How a small binder meets the Trp51 surface of an AhpC/TSA family protein, change by change

The target is an AhpC/TSA family protein from Cytophagales, and the binder is a designed protein of 79 residues. What kind of surface is this? It centers on a Trp-Cys-Gly-Pro-Cys stretch, the motif typical of thioredoxin-like proteins.

Target sequence: MKAFFIAIILCIGLSSQAAAQDVKAIKLPELDKLISESSDELRIINFWASWCGPCIKEMPHFDKLHTENKAEVYFISLDFPRQLEKVAKLVAKKEIKAPTYLLDEKDADQYIQKIDNNWSGAIPATLFITPSGKRYFYESAFTEEELNATIEKLSTK

Starting binder: GYPYYYDFFDDEEDYIDYQFEMIFEMAEELNEEELEEVRRIIDEIIRASRDNPAEVIKYLNKALTYVYILLRRRRRGGR

Co-folded model of the target and the binder:
């Protein structure tokens, strides 16, 4: 009798955890495509790294928008390519559902200035793109409350 | 606020160890002068944090960002 309940719980748990996200490296043209394609939804490009504590702390707030279908969220890791496996393990452990990529670009000035002319390159940093194509860039960490307020503000743009 | 170690690591000290591992890995590409400057920055930040793990993590993030940008801009020679 007790073995039957254990087997049921085990089977349910295993089947719900089958999908782990593969994190792959992308180049700047692939990132440009994510930014430039039109969408009927708010798009959020969040720049992070595994060593960035404030980045890690805010990621669940952004991922919740993805899982609730409130925005198209993309996490772009700035870790070095040799850390791709570690990035993938962290994403899996955090159970991040939003698409996650590692940006494999050797020249930071190429993507920093392309994303925002005033970006220092510091992270966390977030690019918001409205359905109308307007861009709003934040070089700061977000609490859940701050992120929700920002989303509401941008919905009127 | 929110317990940091609940996100990716078992506790704050474990994450601090990871941040140090990362800066040591990046340091392999630094010259002697750059290494000395990074060491001074880390020592100063840790002393100022006075064993507050959350503050140590915040300041190590700043140091790591500095080294990361330094290394990324140094590789511009391929332009």
């Amino acid at each position: 009798m007790k073995a039957f309940f254990i087997a049921i719980i085990l089977c349910i748990g295993l089947s719900s955890q089958a999908a782990a996200q593969d994190v792959k490296a992308i180049k700047l043209p692939e990132l440009d495509k994510l930014i430039s394609e039109s969408s009927d939804e708010l798009r959020i490009i969040n720049f992070w790294a595994s060593w960035c504590g404030p980045c890690i702390k805010e990621m669940p707030h952004f991922d919740k928008l993805h899982t609730e279908n409130k925005a198209e969220v993309y996490f772009i890791s700035l870790d070095f390519p040799r850390q791709l496996e570690k990035v993938a393990k962290l994403v899996a452990k955090k159970e991040i559902k939003a698409p996650t990529y590692l940006l494999d670009e050797k020249d930071a000035d190429q993507y920093i200035q392309k994303i925002d002319n005033n970006w220092s390159g510091a992270i966390p940093a977030t690019l918001f793109i409205t359905p109308s194509g307007k861009r709003y860039f934040y070089e700061s960490a977000f609490t859940e409350e701050e992120l929700n307020a920002t989303i509401e503000k941008l919905s009127t743009k | 606020g929110y317990p940091y170690y609940y996100d990716f690591f078992d506790d704050e000290e474990d994450y601090i160890d990871y941040q140090f591992e990362m800066i040591f890995e990046m340091a392999e590409e630094l010259n002697e002068e750059e290494l000395e400057e990074v060491r001074r920055i880390i020592d100063e930040i840790i002393r100022a944090s006075r064993d507050n793990p959350a503050e140590v993590i915040k300041y190590l993030n700043k140091a790591l960002t500095y080294v990361y940008i330094l290394l990324r801009r140094r590789r511009r020679g391929g332009r």

How does the starting design sit? Its helices 1 and 3 both lie against the target's Trp51. From helix 1, Tyr15 hydrogen-bonds to the backbone of target residues Ser50 to Gly53, while Met22 and Met26 rest on Trp51. From helix 3, Leu64, Thr65 and Tyr68 touch that same tryptophan, Leu71 covers the target's Phe80, and Arg73 pairs with the target's Asp109. In the loop before helix 1, Phe8 meets Ile56, Leu90 and Lys94 of the target.

How far can all this be trusted? Every structure and every outcome here is computed, not measured, so whether any of these designs really binds is unknown.

What happens with two changes together on helix 3, Thr65Asn and Tyr68Trp? Thr65 touches the target's Trp51 and Ala122. Tyr68 lies on Trp51, Leu78 and Phe80, and hydrogen-bonds to Tyr111 and the backbone of Leu78.

Computed binding goes up, and the pair becomes the current lead. Asn65 keeps both contacts and adds a hydrogen bond to the backbone of Ile123. Trp68 gives up the tyrosine's hydrogen bonds but reaches Ala108 and Gly121. A larger aromatic surface and an extra polar group probably both suit this spot, though the step cannot say which matters more.

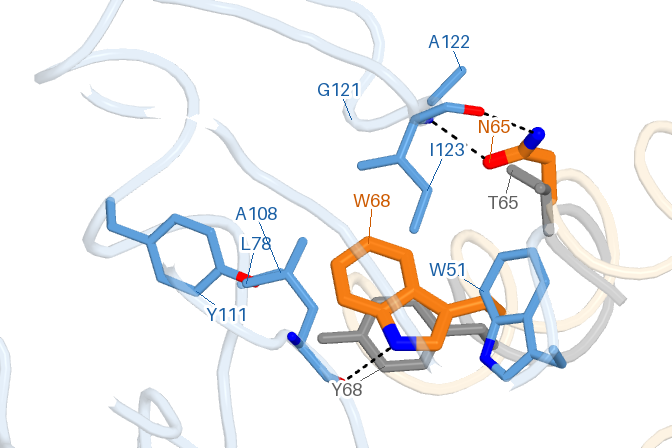
Close-up of Tyr68Trp and Thr65Asn, with the old side chains gray, the new ones orange and target residues, including Trp51, Leu78 and Ala108, blue. The close-ups each come from a single predicted structure, whose polar contacts are dashed; some don't hold up in repeat predictions, and the text doesn't count them.

What if Gln19Arg on helix 1 is combined with Arg73Phe on helix 3? Gln19 hydrogen-bonds to the backbone of the target's Trp51, and Arg73 sits near Asp109, touching it only lightly in this model.

Computed binding goes down sharply, and the current lead stays. The model no longer finds a placement it can trust, so there are no new contacts to read. Losing a positive charge near Asp109 may contribute, but the two changes cannot be separated.

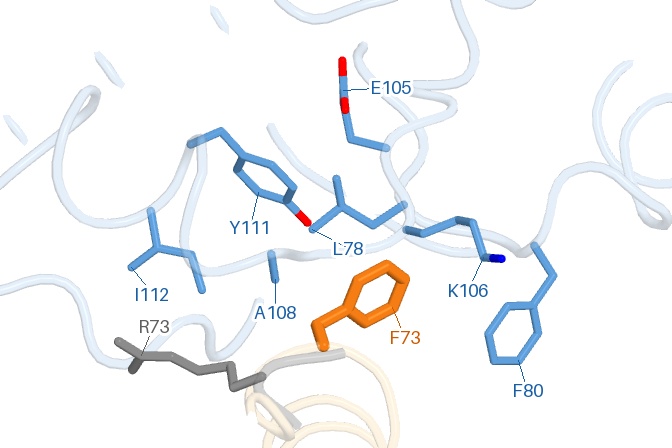
Close-up of Arg73Phe, with the variant laid onto the earlier design's pose, near target residues Phe80, Ala108 and Ile112.

Can Leu64, in the middle of helix 3, become arginine? In this step, Leu64Arg, the old side chain rests on the target's Trp51.

The drop in computed binding is large, and the change is not kept. Again no reliable placement emerges. A likely reason is that a charged side chain is a poor replacement for a greasy one against Trp51.

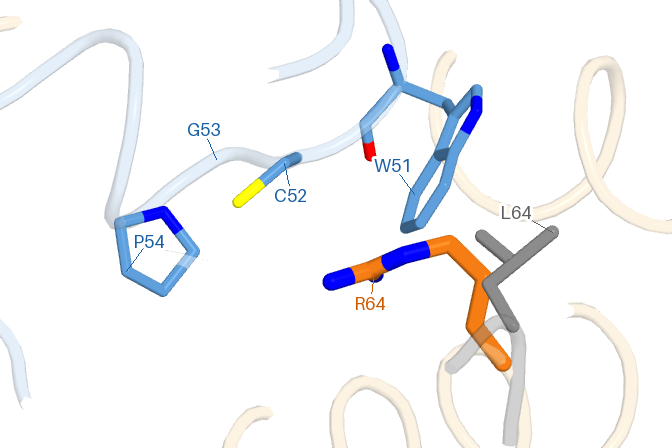
Close-up of Leu64Arg near target residues Trp51, Cys52, Gly53 and Pro54.

Does a change in the tail, Gly78Arg, make itself felt? Gly78 lies in the loop after helix 3 and has no lasting contact with the target.

Computed binding stays about level, so the current lead is unchanged. Arg78 finds no steady partner either. Elsewhere, the binder's Arg72 gains a hydrogen bond to the backbone of Lys106. A residue that meets nothing before or after would be expected to matter little.

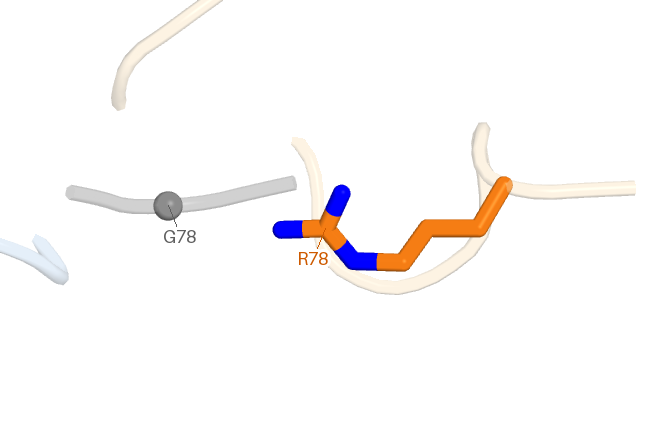
Close-up of Gly78Arg, with the old binder laid onto the new pose and no target residue close enough to be drawn.

How does helix 1 take a smaller side chain in Met26Val? Met26 touches the target's Trp51 and Phe80.

There is hardly any movement in computed binding, and the lead keeps its methionine. Val26 holds on to Phe80 but loses Trp51. Glu21 and Glu25 of the binder both form salt bridges with the target's Lys86, while Tyr18 loses Trp51 and Met22 loses Phe80. Those gains may offset the losses.

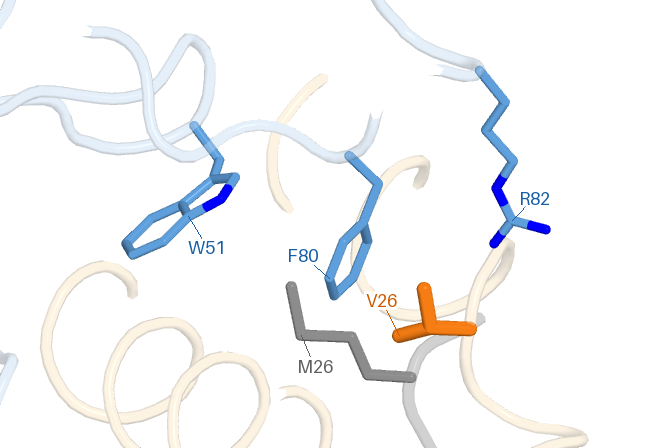
Close-up of Met26Val near target residues Trp51, Phe80 and Arg82.

What about the very last residue, in Arg79Gln? Arg79 is in the tail loop and makes no steady contact with the target.

Computed binding goes up, and Gln79 joins the current lead. Yet Gln79 touches nothing on the target. The one gain listed is elsewhere, where Leu71 again meets Phe80, and the contacts do not really explain the result.

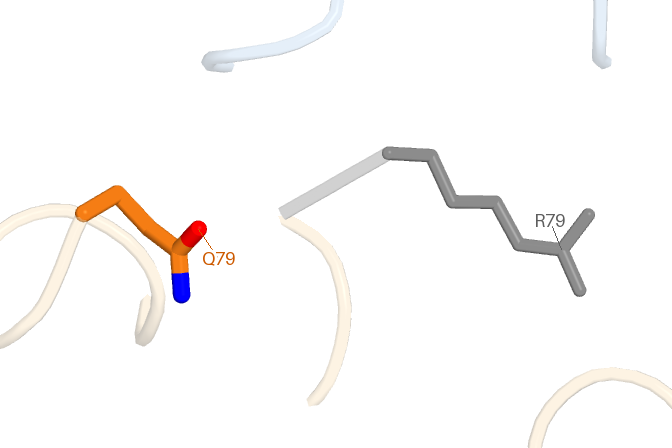
Close-up of Arg79Gln, with the old binder laid onto the new pose and no target residue close enough to be drawn.

Would another greasy side chain serve at position 64, as in Leu64Met? Leu64 still rests on the target's Trp51.

Computed binding falls a long way, and the leucine stays. Met64 does keep touching Trp51, but three neighbors lose contacts: Tyr18 with Gln83, Met22 with Phe80, and Ile69 with Gly121. Greasiness alone does not seem to be enough here, and the difference may lie in side-chain shape.

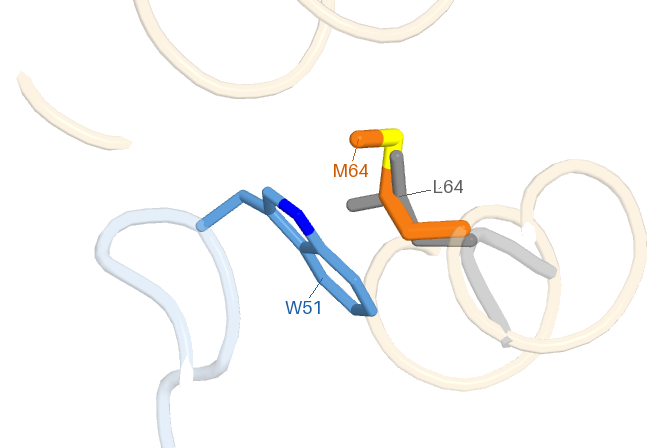
Close-up of Leu64Met near the target's Trp51.

What do Leu64Ile and Arg73Leu do together on helix 3? Leu64 touches Trp51. Arg73 now forms a salt bridge with the target's Asp109, lies against Ile112 and hydrogen-bonds to the backbone of Ser120.

The pair costs a great deal of computed binding and is dropped. Ile64 still meets Trp51, but Leu73 keeps only a plain contact with Asp109. In the loop before helix 1, Tyr4 and Phe8 pick up contacts, while Tyr15 loses Trp51. An uncharged leucine cannot pair with Asp109, which probably hurts, though the share owed to each change stays unknown.

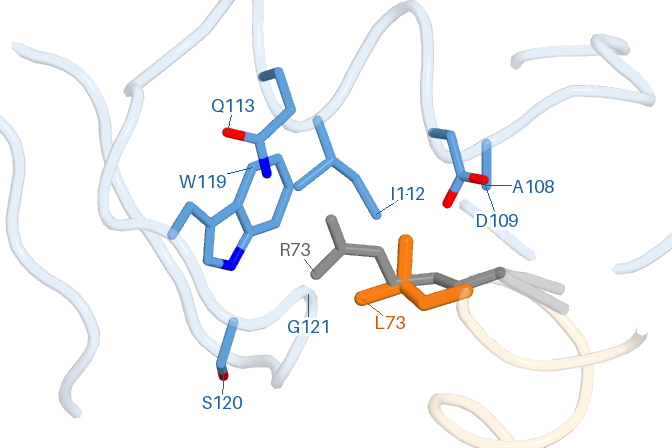
Close-up of Arg73Leu near target residues Asp109, Ile112 and Ser120.

How much does a single carbon count in Ile69Val? Ile69, on helix 3, touches the target's Ser120, Gly121 and Ala122.

Computed binding goes down, and isoleucine remains in the lead. Val69 reaches the same three residues, but Tyr15 loses Trp51 and Asn61 loses Cys52. The smaller side chain may fill this spot less well, although its own contacts do not show it.

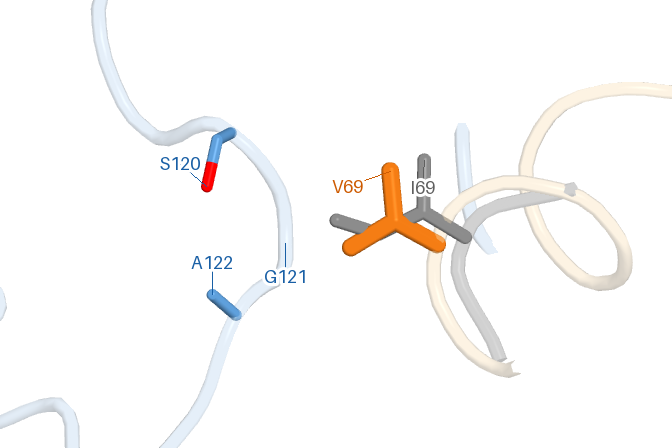
Close-up of Ile69Val near target residues Ser120, Gly121 and Ala122.

Could a polar side chain work at position 64, as Leu64Asn proposes? The leucine's partner is, as before, the target's Trp51.

It lowers computed binding severely, and the current lead stands. Asn64 still touches Trp51, but the whole binder shifts, and Tyr15 loses its contact with Trp51 and its hydrogen bonds to the backbone of Ser50 and Trp51. A polar group is probably a poor match for that greasy ring.

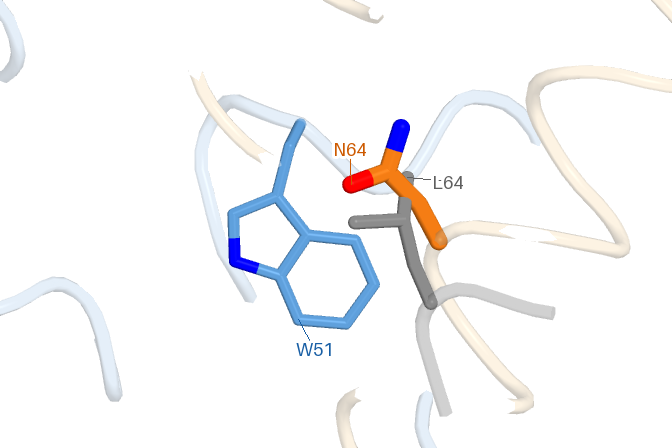
Close-up of Leu64Asn near the target's Trp51.

Is there room for an aromatic ring near the start of helix 3, in Asn61Tyr? Asn61 touches the target's Cys52 and Pro54.

Computed binding goes down, so asparagine stays. Tyr61 keeps both contacts and even adds a hydrogen bond to the backbone of Ile123. Meanwhile Tyr15 loses Gly53 and Ile56, and Tyr18 loses its hydrogen bond to Gln83. The bulk of the new side chain may disturb its neighbors.

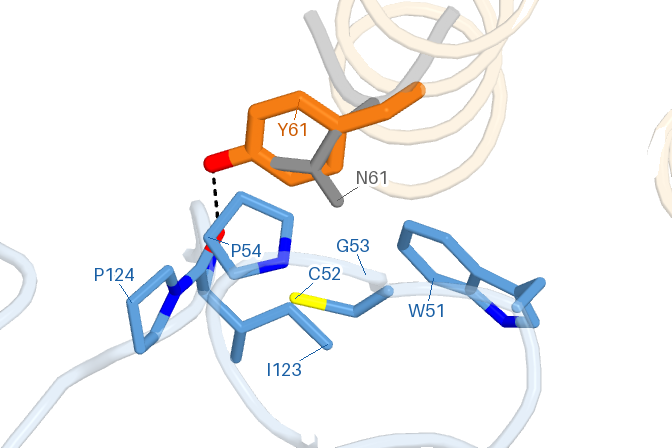
Close-up of Asn61Tyr near target residues Cys52, Pro54 and Ile123.

What does a negative charge do near the end of helix 3, in Leu71Glu? Leu71 lies on the target's Phe80.

The loss of computed binding is large, and the change is rejected. Glu71 only grazes Phe80. A charged side chain probably makes a poor partner for a greasy aromatic ring.

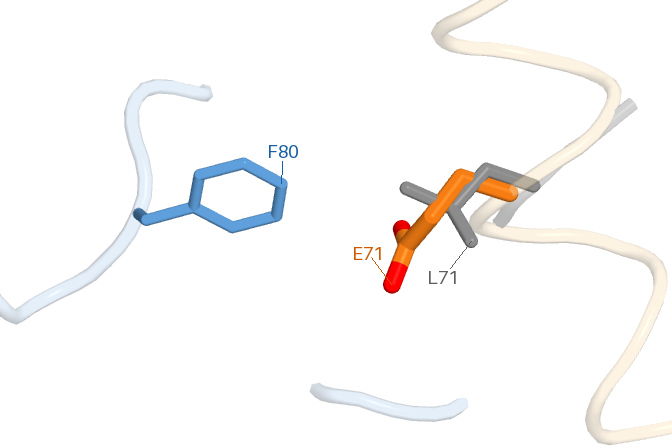
Close-up of Leu71Glu near the target's Phe80.

And if position 26 on helix 1 takes isoleucine, in Met26Ile? Met26 touches Trp51 and Phe80 of the target.

This time computed binding goes down sharply, and methionine stays. Ile26 hardly reaches Phe80 and no longer meets Trp51. Phe8 and Glu21 gain contacts with target lysines, but Tyr18, Met22 and Trp68 each lose one. Since the smaller valine holds about level here, size alone does not account for the drop.

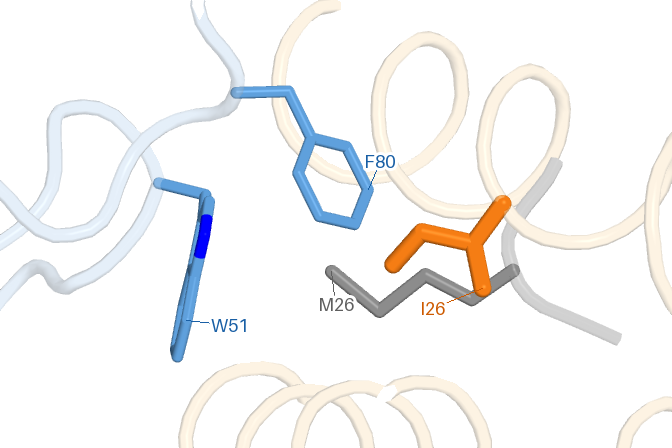
Close-up of Met26Ile near target residues Trp51 and Phe80.

What if position 61 becomes smaller but stays polar, as in Asn61Ser? Asn61 touches the target's Cys52 and Pro54.

Computed binding goes up by a large margin, and Ser61 enters the current lead. It hydrogen-bonds to the backbone of Trp51 and Gly53 and still touches Cys52. Asn65 and Trp68 each gain a backbone hydrogen bond too, to Gly121 and Leu78, while a few contacts from Tyr18, Met22 and Ile69 disappear. A small polar side chain seems to suit this tight, polar stretch of backbone.

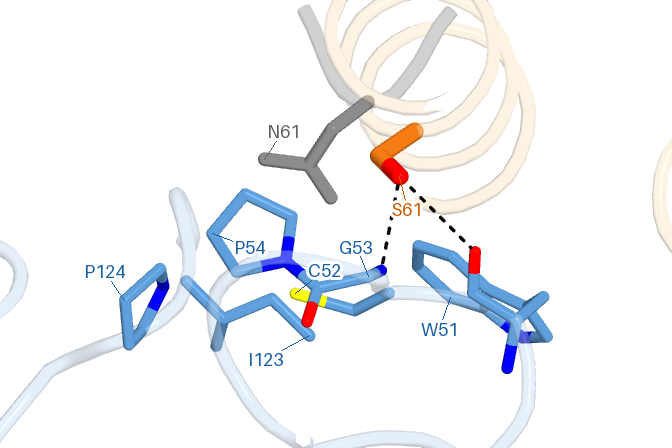
Close-up of Asn61Ser near target residues Trp51, Cys52, Gly53 and Pro54.

What follows from reversing the charge at position 73, in Arg73Asp? Arg73, on helix 3, pairs with the target's Asp109, touches Ile112 and hydrogen-bonds to the backbone of Ser120.

Computed binding goes down, and arginine is retained. Asp73 places a negative charge close to the negative Asp109, and neighboring Arg72 loses Phe80, Lys106 and its hydrogen bond to the backbone of Glu105. Repulsion between like charges is the likely reason.

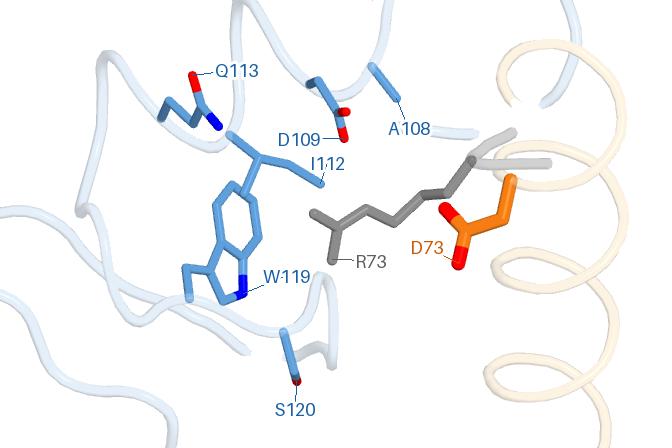
Close-up of Arg73Asp near target residues Asp109, Ile112 and Ser120.

Can position 61 carry the largest side chain of all, in Ser61Trp? Ser61 hydrogen-bonds to the backbone of the target's Trp51 and Gly53 and touches Cys52.

Computed binding drops heavily, and serine holds its place. Trp61 touches Cys52, Pro54 and Pro124, but both of the serine's hydrogen bonds are gone. The ring is probably too bulky for this spot, which fits the result with tyrosine.

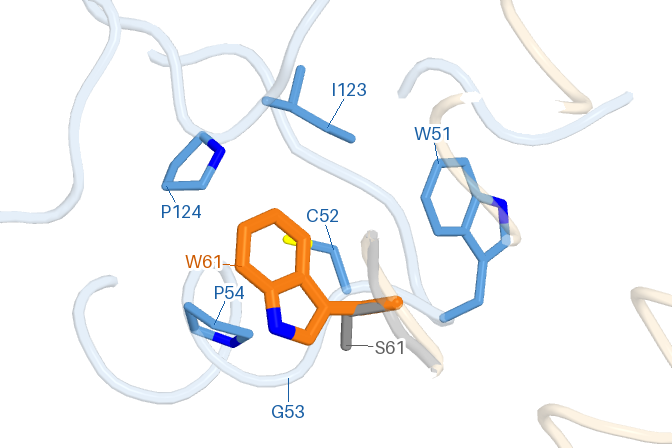
Close-up of Ser61Trp near target residues Trp51, Cys52, Pro54 and Pro124.

Does position 65 need its polar group, or will Asn65Val do? Asn65, on helix 3, touches Trp51 and Ala122 of the target and hydrogen-bonds to the backbone of Gly121 and Ile123.

Computed binding goes down, and asparagine stays. Val65 keeps the contacts with Trp51 and Ala122 but has no polar group with which to replace the two hydrogen bonds, a likely cause of the loss. Ser61 also loses its hydrogen bond to the backbone of Trp51.

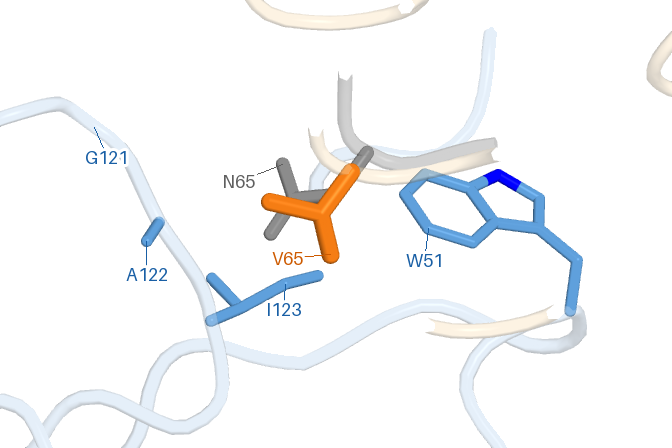
Close-up of Asn65Val near target residues Trp51, Gly121, Ala122 and Ile123.

What becomes of helix 1 with Glu25Pro? Glu25 forms a salt bridge with the target's Arg82.

Computed binding goes down, and the current lead keeps its glutamate. Pro25 scarcely touches Arg82. The missing negative charge probably matters, but proline also tends to disrupt helices, and this step cannot tell the two effects apart.

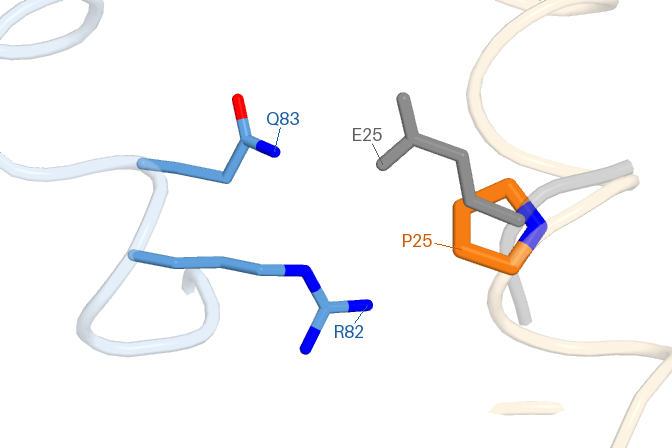
Close-up of Glu25Pro near target residues Arg82 and Gln83.

Which design stands at the end? It is the one carrying Asn61Ser, Thr65Asn, Tyr68Trp and Arg79Gln, and its computed binding is far above that of the starting design.

Final binder: GYPYYYDFFDDEEDYIDYQFEMIFEMAEELNEEELEEVRRIIDEIIRASRDNPAEVIKYLSKALNYVWILLRRRRRGGQ

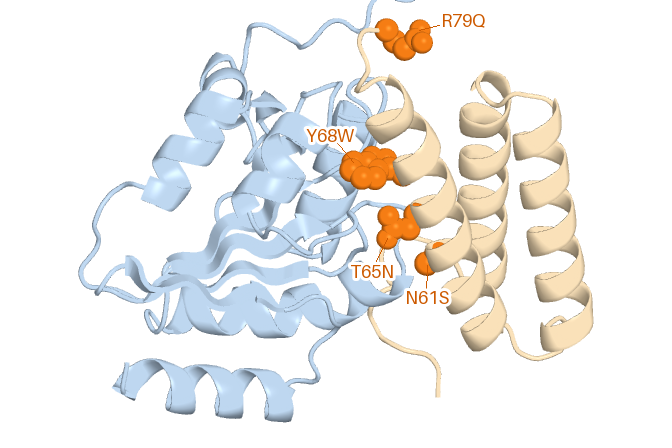
The whole final complex, with the target pale blue, the binder pale orange and the side chains that differ from the start shown as orange spheres.

So what does this target want from a binder? The predictions favor a helix 3 that covers Trp51 with leucine at position 64. Arginine, methionine and asparagine there all cost a great deal, and isoleucine does no better in a step shared with another change. Position 61 favors a small polar side chain: serine beats asparagine, while tyrosine and tryptophan lose ground. Position 65 favors asparagine over valine, in keeping with its hydrogen bonds to the target's backbone. Tryptophan at 68 is promising, but it was tried only together with Asn65.

Around this center, the predictions favor greasy side chains at 69 and 71, with isoleucine ahead of valine at 69 and a negative charge best avoided at 71, beside Phe80. Position 73 favors a positive charge facing Asp109: aspartate alone lowers computed binding, and phenylalanine and leucine fare badly in paired steps. On helix 1, glutamate at 25 suits Arg82 better than proline does, and methionine at 26 can give way to valine but not to isoleucine, for reasons the contacts leave open.

What remains uncertain? Tyr15, Tyr18 and Phe8 make many of the modelled contacts but are never changed, so their importance is only inferred. In the tail, Gly78Arg makes little difference and Arg79Gln helps without touching the target, so it offers no clear rule. Above all, the predictions advise against bulk at 61, polar or charged groups at 64, and negative charge near Asp109.